Interviewer: The target is a ferrous iron transporter FeoA-like domain-containing protein from Bacillota: MRALPLNFLNVGEKGIIDTIVGGKKAAKRLIELGLNKGTQVEIVRNEGGRMIVALRGSKIAIGRGVAQKIMVNTVA

The starting nanobody, numbered sequentially, is: QVQLQESGGGLVQAGGSLRLSCAASGRTSSISIMAWFRQTPGKEREFVAAIDWDESFTLYADSVKGRLTISRGNAKNTVSLQMNVLKPDDTAVYYCAAGSRYGRGPEDYWGQGTQVTVSS

Predicted complex (target, then binder):
């Protein structure tokens, strides 16, 4: 598996959340959205300055500035 | 429409150093992050390092921590990758990439790559 910032995944690609840059406060906020370590996400589409990601049967919008702080491992 | 141009690649002996540079041009105001990736024939493109344009934080792949350093270049809209203590395993084509804040057009931009060859 190869780690990279979430914002560099392409539409249709999947990743597993690894680490979040920005300390405990940033990590807590993302965990409350369901973006905890070990969660699989898929990039559904891009929408202006946000990415639409699918996780556990739901879709959420993540700002690209937030996405670049989330390291994921690719799923081949 | 962001264009990326890498430079600084070449042949170097193991243990040596190289400095790669990437210049961005075009509609650069949308850039939120710049990164280096590398690829060897027959393998997937591998993330190397990234720098957040707005907040000046950096990210590194575990395989390169302590040897490679990404930084903002002196020229506007440039980044550099300082590569020290190079190993034959660092031989690859290195690609510069830029991530867009606003998502217009292609969401990510890529350069054409620069070859780094580390001989033993």
């Amino acid at each position: 598996m190869r780690a990279l910032p979430l914002n560099f995944l392409n539409v249709g690609e999947k990743g597993i959340i690894d680490t979040i840059v920005g300390g405990k406060k940033a990590a807590k906020r993302l965990i409350e959205l369901g973006l905890n370590k070990g969660t699989q996400v898929e990039i559904v589409r891009n929408e202006g300055g946000r990415m639409i990601v699918a996780l556990r049967g739901s879709k959420i919008a993540i700002g690209r500035g937030v996405a670049q702080k989330i390291m994921v491992n690719t799923v081949a | 429409q962001v264009q990326l141009q890498e430079s600084g690649g070449g042949l170097v002996q193991a243990g040596g150093s190289l400095r790669l540079s990437c210049a961005a041009s075009g509609r650069t105001s949308s850039i939120s992050i710049m990164a280096w990736f590398r690829q060897t024939p027959g393998k997937e493109r591998e993330f190397v390092a990234a720098i957040d344009w707005d907040e000046s934080f950096t990210l590194y792949a575990d395989s390169v921590k302590g040897r490679l350093t990404i930084s903002r270049g002196n020229a506007k809209n440039t980044v550099s990758l300082q590569m020290n203590v190079l190993k034959p395993d660092d031989t690859a084509v290195y690609y510069c990439a830029a991530g867009s804040r606003y998502g217009r057009g292609p969401e990510d931009y890529w350069g054409q790559g620069t070859q780094v060859t580390v001989s033993s």

Designer: All structures and binding effects here are computed from models, not measured.

Interviewer: Is the nanobody with S100W and R101N predicted to bind more strongly?

Designer: No, it appears weaker. In CDR3, S100 hydrogen-bonds through its backbone to target R64, while R101 only grazes target G49 and R64. The variant has no reliable docking position, and neither mutation can be blamed separately.

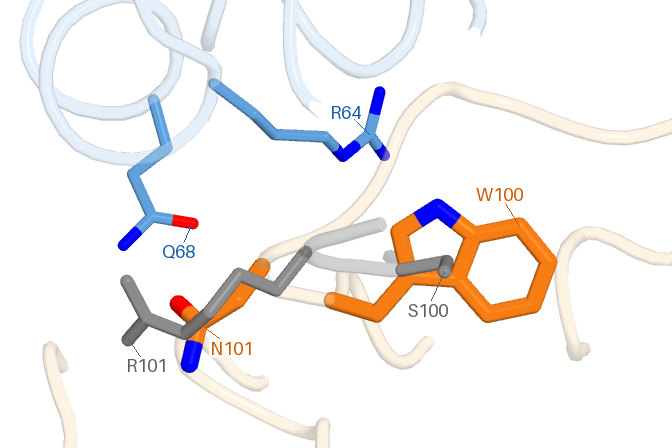
S100W and R101N near target R64 and Q68, with old side chains gray, new ones orange and target residues blue. Dashes in these pictures mark polar contacts in a single prediction; the discussion ignores those that don't recur across predictions.

Interviewer: How does E107Y alter the interaction?

Designer: The predicted interaction is diminished. This CDR3 glutamate forms a salt bridge with target R64. Neutral tyrosine cannot replace that charge pairing, which may be why the modelled complex becomes uncertain.

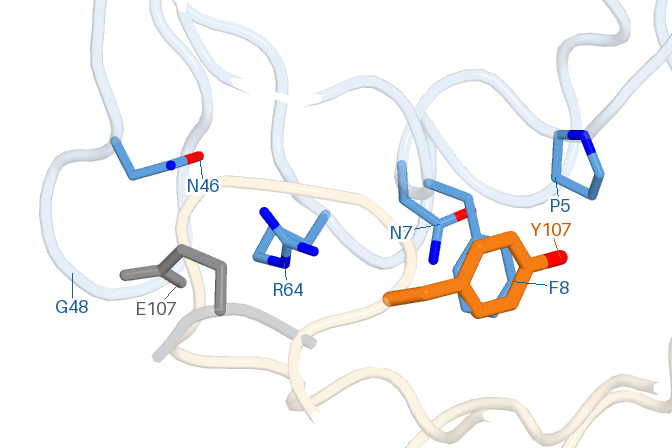
E107Y, overlaid on the earlier pose, near target N46 and R64.

Interviewer: Would S32K with L59V count as affinity-maturing?

Designer: No, predicted affinity erodes. S32 in CDR1 hydrogen-bonds to target Q68, and L59 in CDR2 rests against target P5, V21 and M71. Lysine may crowd the first site or valine underfill the second, but no dependable pose shows which.

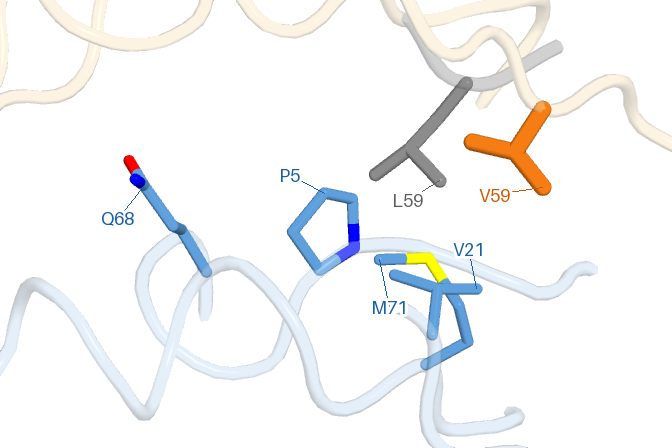
L59V near target P5, V21 and M71.

Interviewer: Do S32Y and R101E leave affinity intact?

Designer: No, computed affinity drops. A large ring replaces the serine bonded to target Q68, and the charge reverses beside target R64. The binder's placement is uncertain, so the cause stays open.

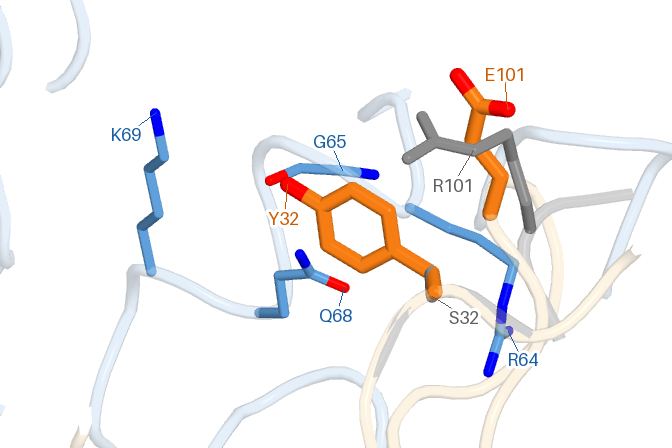
S32Y and R101E, overlaid on the earlier pose, near target R64 and Q68.

Interviewer: Is the design with F57P and S100K predicted to bind more strongly?

Designer: No, it appears weaker, without a settled pose. CDR2 loses the ring that lies against target V21, and a positive charge arrives near target R64. Either could be costly.

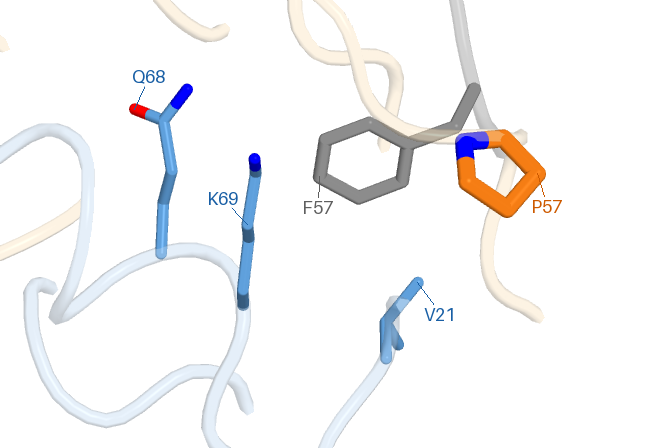
F57P, overlaid on the earlier pose, near target V21, Q68 and K69.

Interviewer: What does D108H do to the interaction?

Designer: It enhances it in the prediction, making this design the incumbent. The CDR3 aspartate touches target F8 and forms a salt bridge with R64. Histidine gives up the bridge, keeps F8, and hydrogen-bonds to target N10 and the N7 backbone. Its polar ring seems suited to both packing and bonding here. Elsewhere, binder E107 gains a hydrogen bond to target N46, while binder R45 loses its backbone bond to target R2.

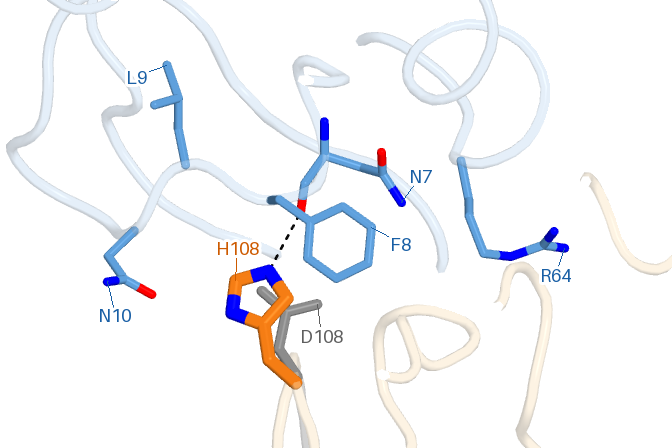
D108H near target N7, F8, N10 and R64.

Interviewer: On that background, would E107Y mature affinity?

Designer: No, predicted affinity erodes sharply. E107 now sits against target N46 and hydrogen-bonds to it, whereas the tyrosine variant cannot be placed reliably. In both settings, glutamate seems to supply a polar contact that the bulky ring cannot match.

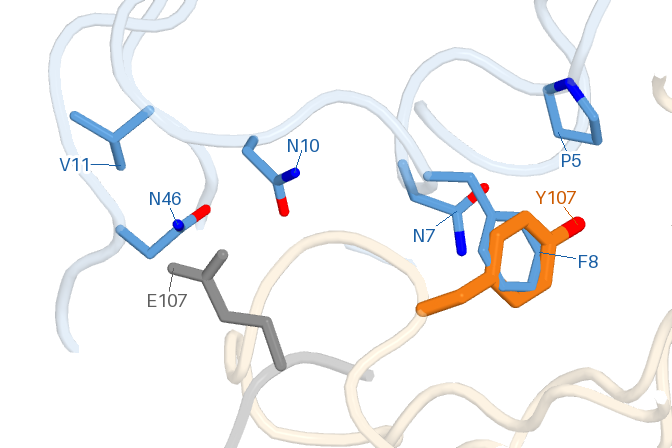
E107Y, overlaid on the earlier pose, near target N7, N10 and N46.

Interviewer: Does S100Y leave affinity intact?

Designer: No, modelled affinity drops. The incumbent's serine only brushes target R64, and tyrosine finds no consistent partner. So small a contact change hardly explains the loss.

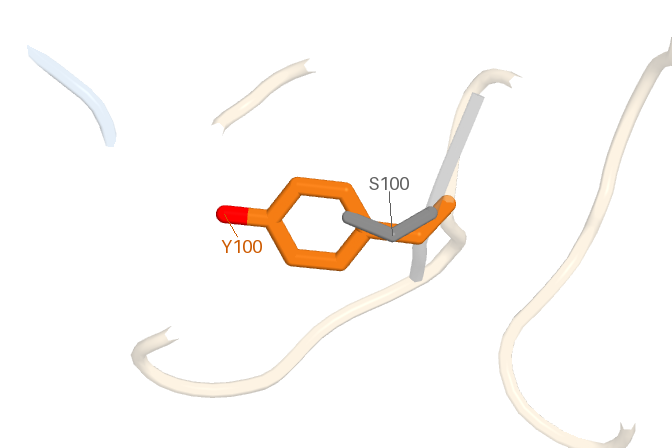
S100Y, with no target residue close enough to draw.

Interviewer: Is the design with I33M and G103P predicted to bind more strongly?

Designer: Yes, it appears stronger, and both mutations are carried forward. In CDR1, methionine keeps isoleucine's contacts with target F8 and Q68 and also reaches P5. In CDR3, glycine skims target G48 and G49, whereas proline lies against R64. Longer reach or a stiffer loop could help, but the credit cannot be divided.

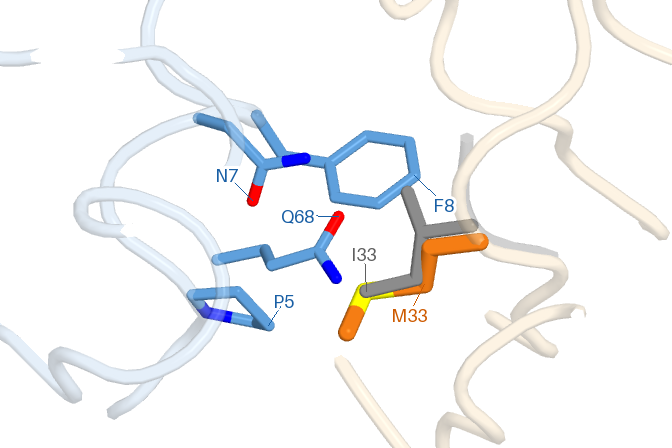
I33M near target P5, F8 and Q68.

Interviewer: How does A98L alter the interaction?

Designer: The computed interaction is greatly diminished. At this CDR3 position, alanine and leucine both make only marginal contact with target F8, so the contacts offer no explanation.

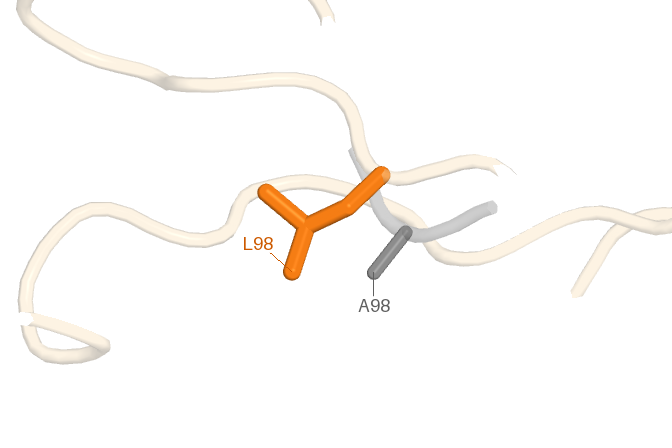
A98L, with no target residue close enough to draw.

Interviewer: Would F57E be an affinity-maturing change?

Designer: No, predicted affinity falls steeply. Phenylalanine lies against target V21, Q68 and K69. Glutamate keeps V21 and forms a salt bridge with K69, but loses Q68. Binder L59 also lets go of target P5, Y102 leaves target G49, and P103 shifts from target R64 to G48. An exposed charge pair apparently cannot replace the ring's broad packing.

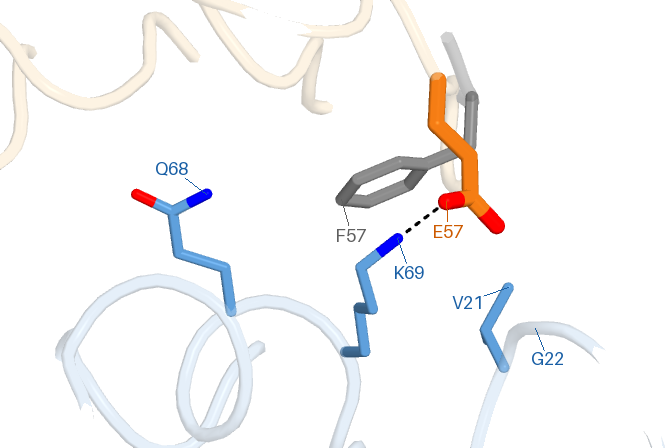
F57E near target V21, Q68 and K69.

Interviewer: Do M33I and G99E leave affinity intact?

Designer: No, predicted affinity drops heavily, and the docking becomes uncertain. The pair removes the methionine spanning target P5, F8 and Q68 and puts a long acid where CDR3 glycine grazes F8. Their effects cannot be separated.

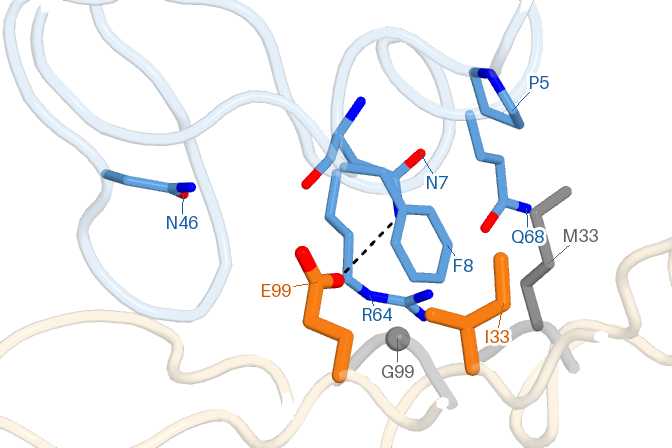
M33I and G99E near target P5, F8, R64 and Q68.

Interviewer: Is the design with S32T and R101G predicted to bind more strongly?

Designer: No, it appears much weaker, with no trustworthy pose. Threonine keeps a hydroxyl, but its branch might disturb serine's hydrogen bond to target Q68. Glycine removes arginine's faint contacts with target G49 and R64 and might loosen CDR3.

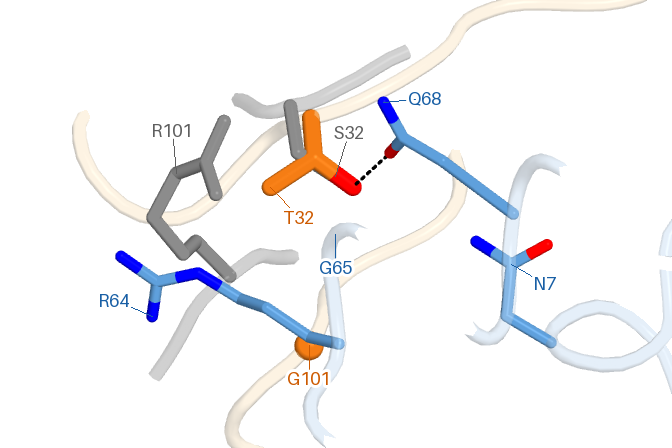
S32T and R101G near target R64 and Q68.

Interviewer: What does S32K do on its own?

Designer: It greatly diminishes the predicted interaction and leaves the pose unresolved. This isolates position 32, suggesting that a small serine suits the hydrogen bond to target Q68 better than a long, charged lysine.

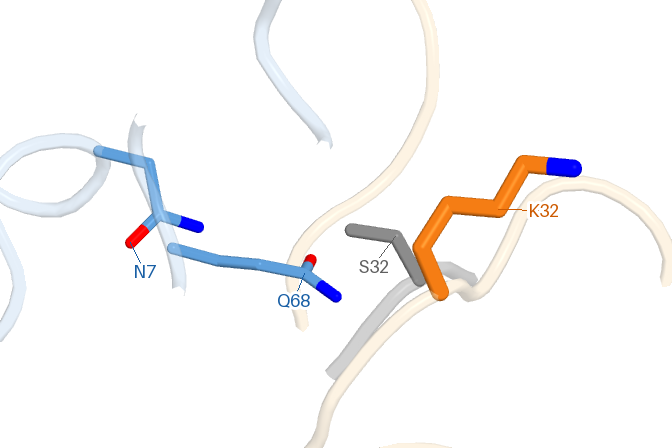
S32K, overlaid on the earlier pose, near target N7 and Q68.

Interviewer: Would G99D mature affinity?

Designer: Yes, predicted affinity matures, and this becomes the incumbent. Where glycine merely brushes target F8, aspartate nestles against N7 and F8, hydrogen-bonds to N7 and forms a salt bridge with R64. A short acid seems well matched to this amide and positive charge. Binder H108 also gains target L9. These gains apparently outweigh the loss of binder M33's contact with target P5, F47's with target A3, and D52's hydrogen bond to target Q68.

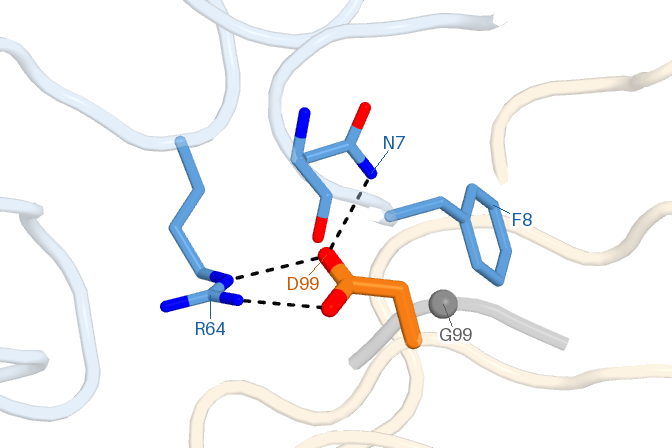
G99D near target N7, F8 and R64.

Interviewer: Do R101P and Y102L leave affinity intact?

Designer: Yes, predicted affinity is about the same, so the incumbent stays. Proline sits against target G48 and R64, which arginine only skims, while leucine loses tyrosine's faint touch on G48. The effects may be small or may cancel.

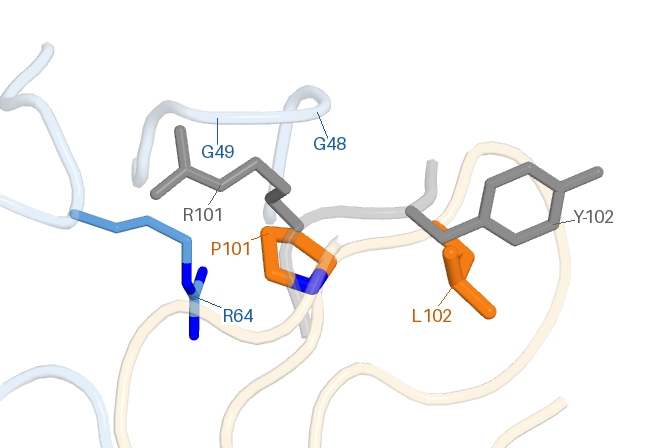
R101P and Y102L near target G48, G49 and R64.

Interviewer: Is the design with M33Y and D99N predicted to bind more strongly?

Designer: No, it appears far weaker and lacks a dependable pose. Asparagine removes the charge that pairs with target R64, and tyrosine may crowd methionine's place against target F8 and Q68. Either could be responsible.

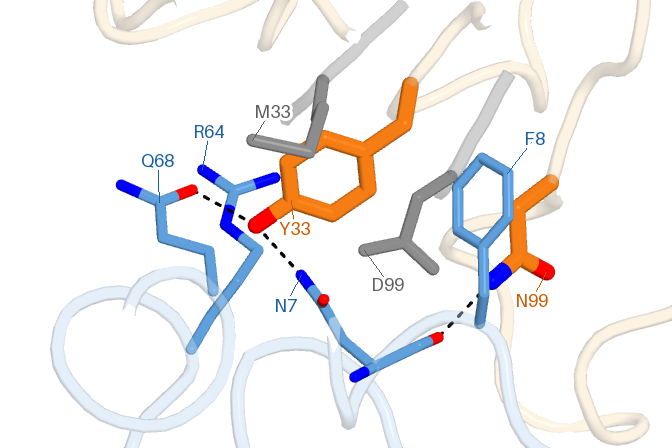
M33Y and D99N near target N7, F8, R64 and Q68.

Interviewer: With D99 present, how does A98L alter the interaction?

Designer: The predicted interaction is essentially unaltered, and the incumbent stays. Leucine, like alanine, hardly reaches target F8. Binder D52 regains its hydrogen bond to target Q68, and F57 trades Q68 for target V21. The earlier penalty seems to depend on background, though the contacts do not say why.

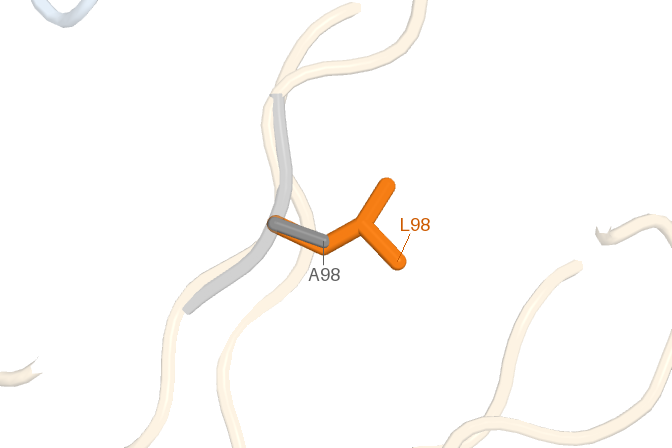
A98L, with no target residue close enough to draw.

Interviewer: Which design comes out best?

Designer: The one carrying I33M, G99D, G103P and D108H. It is predicted to bind far better than the start, with a confidently modelled interface: QVQLQESGGGLVQAGGSLRLSCAASGRTSSISMMAWFRQTPGKEREFVAAIDWDESFTLYADSVKGRLTISRGNAKNTVSLQMNVLKPDDTAVYYCAADSRYPRGPEHYWGQGTQVTVSS

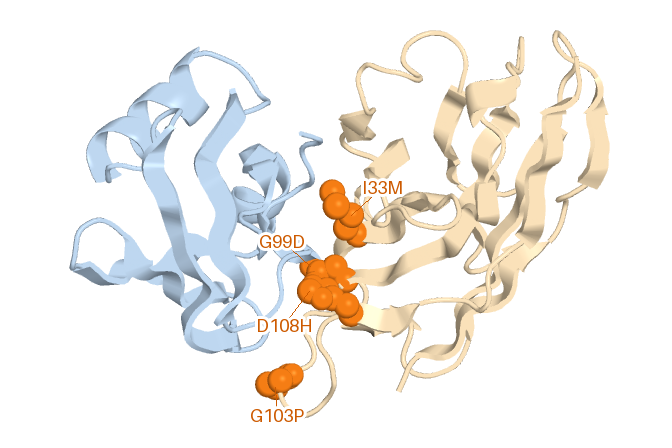
The final complex, with the target pale blue, the binder pale orange and the mutated side chains as orange spheres.

Interviewer: What does this target want from a binder?

Designer: The predictions favor surrounding target F8 with nonpolar side chains, here binder M33, A35, F37 and A97. Binder F47 and L59 extend that coverage over target L4, P5, V21 and M71, while the F57 ring covers target Q68 and K69.

Around that core, they favor well-placed polar groups: a short acid at binder 99 for target N7 and R64, histidine at 108 for target N7 through N10, and glutamate at 107 for target N46. Framework E46 pairs with target R2.

They disfavor lysine at binder 32, tyrosine at 100 or 107, and glutamate at 57. A salt bridge alone is no guarantee: in these models, D108H gains while giving one up, and F57E loses while making one.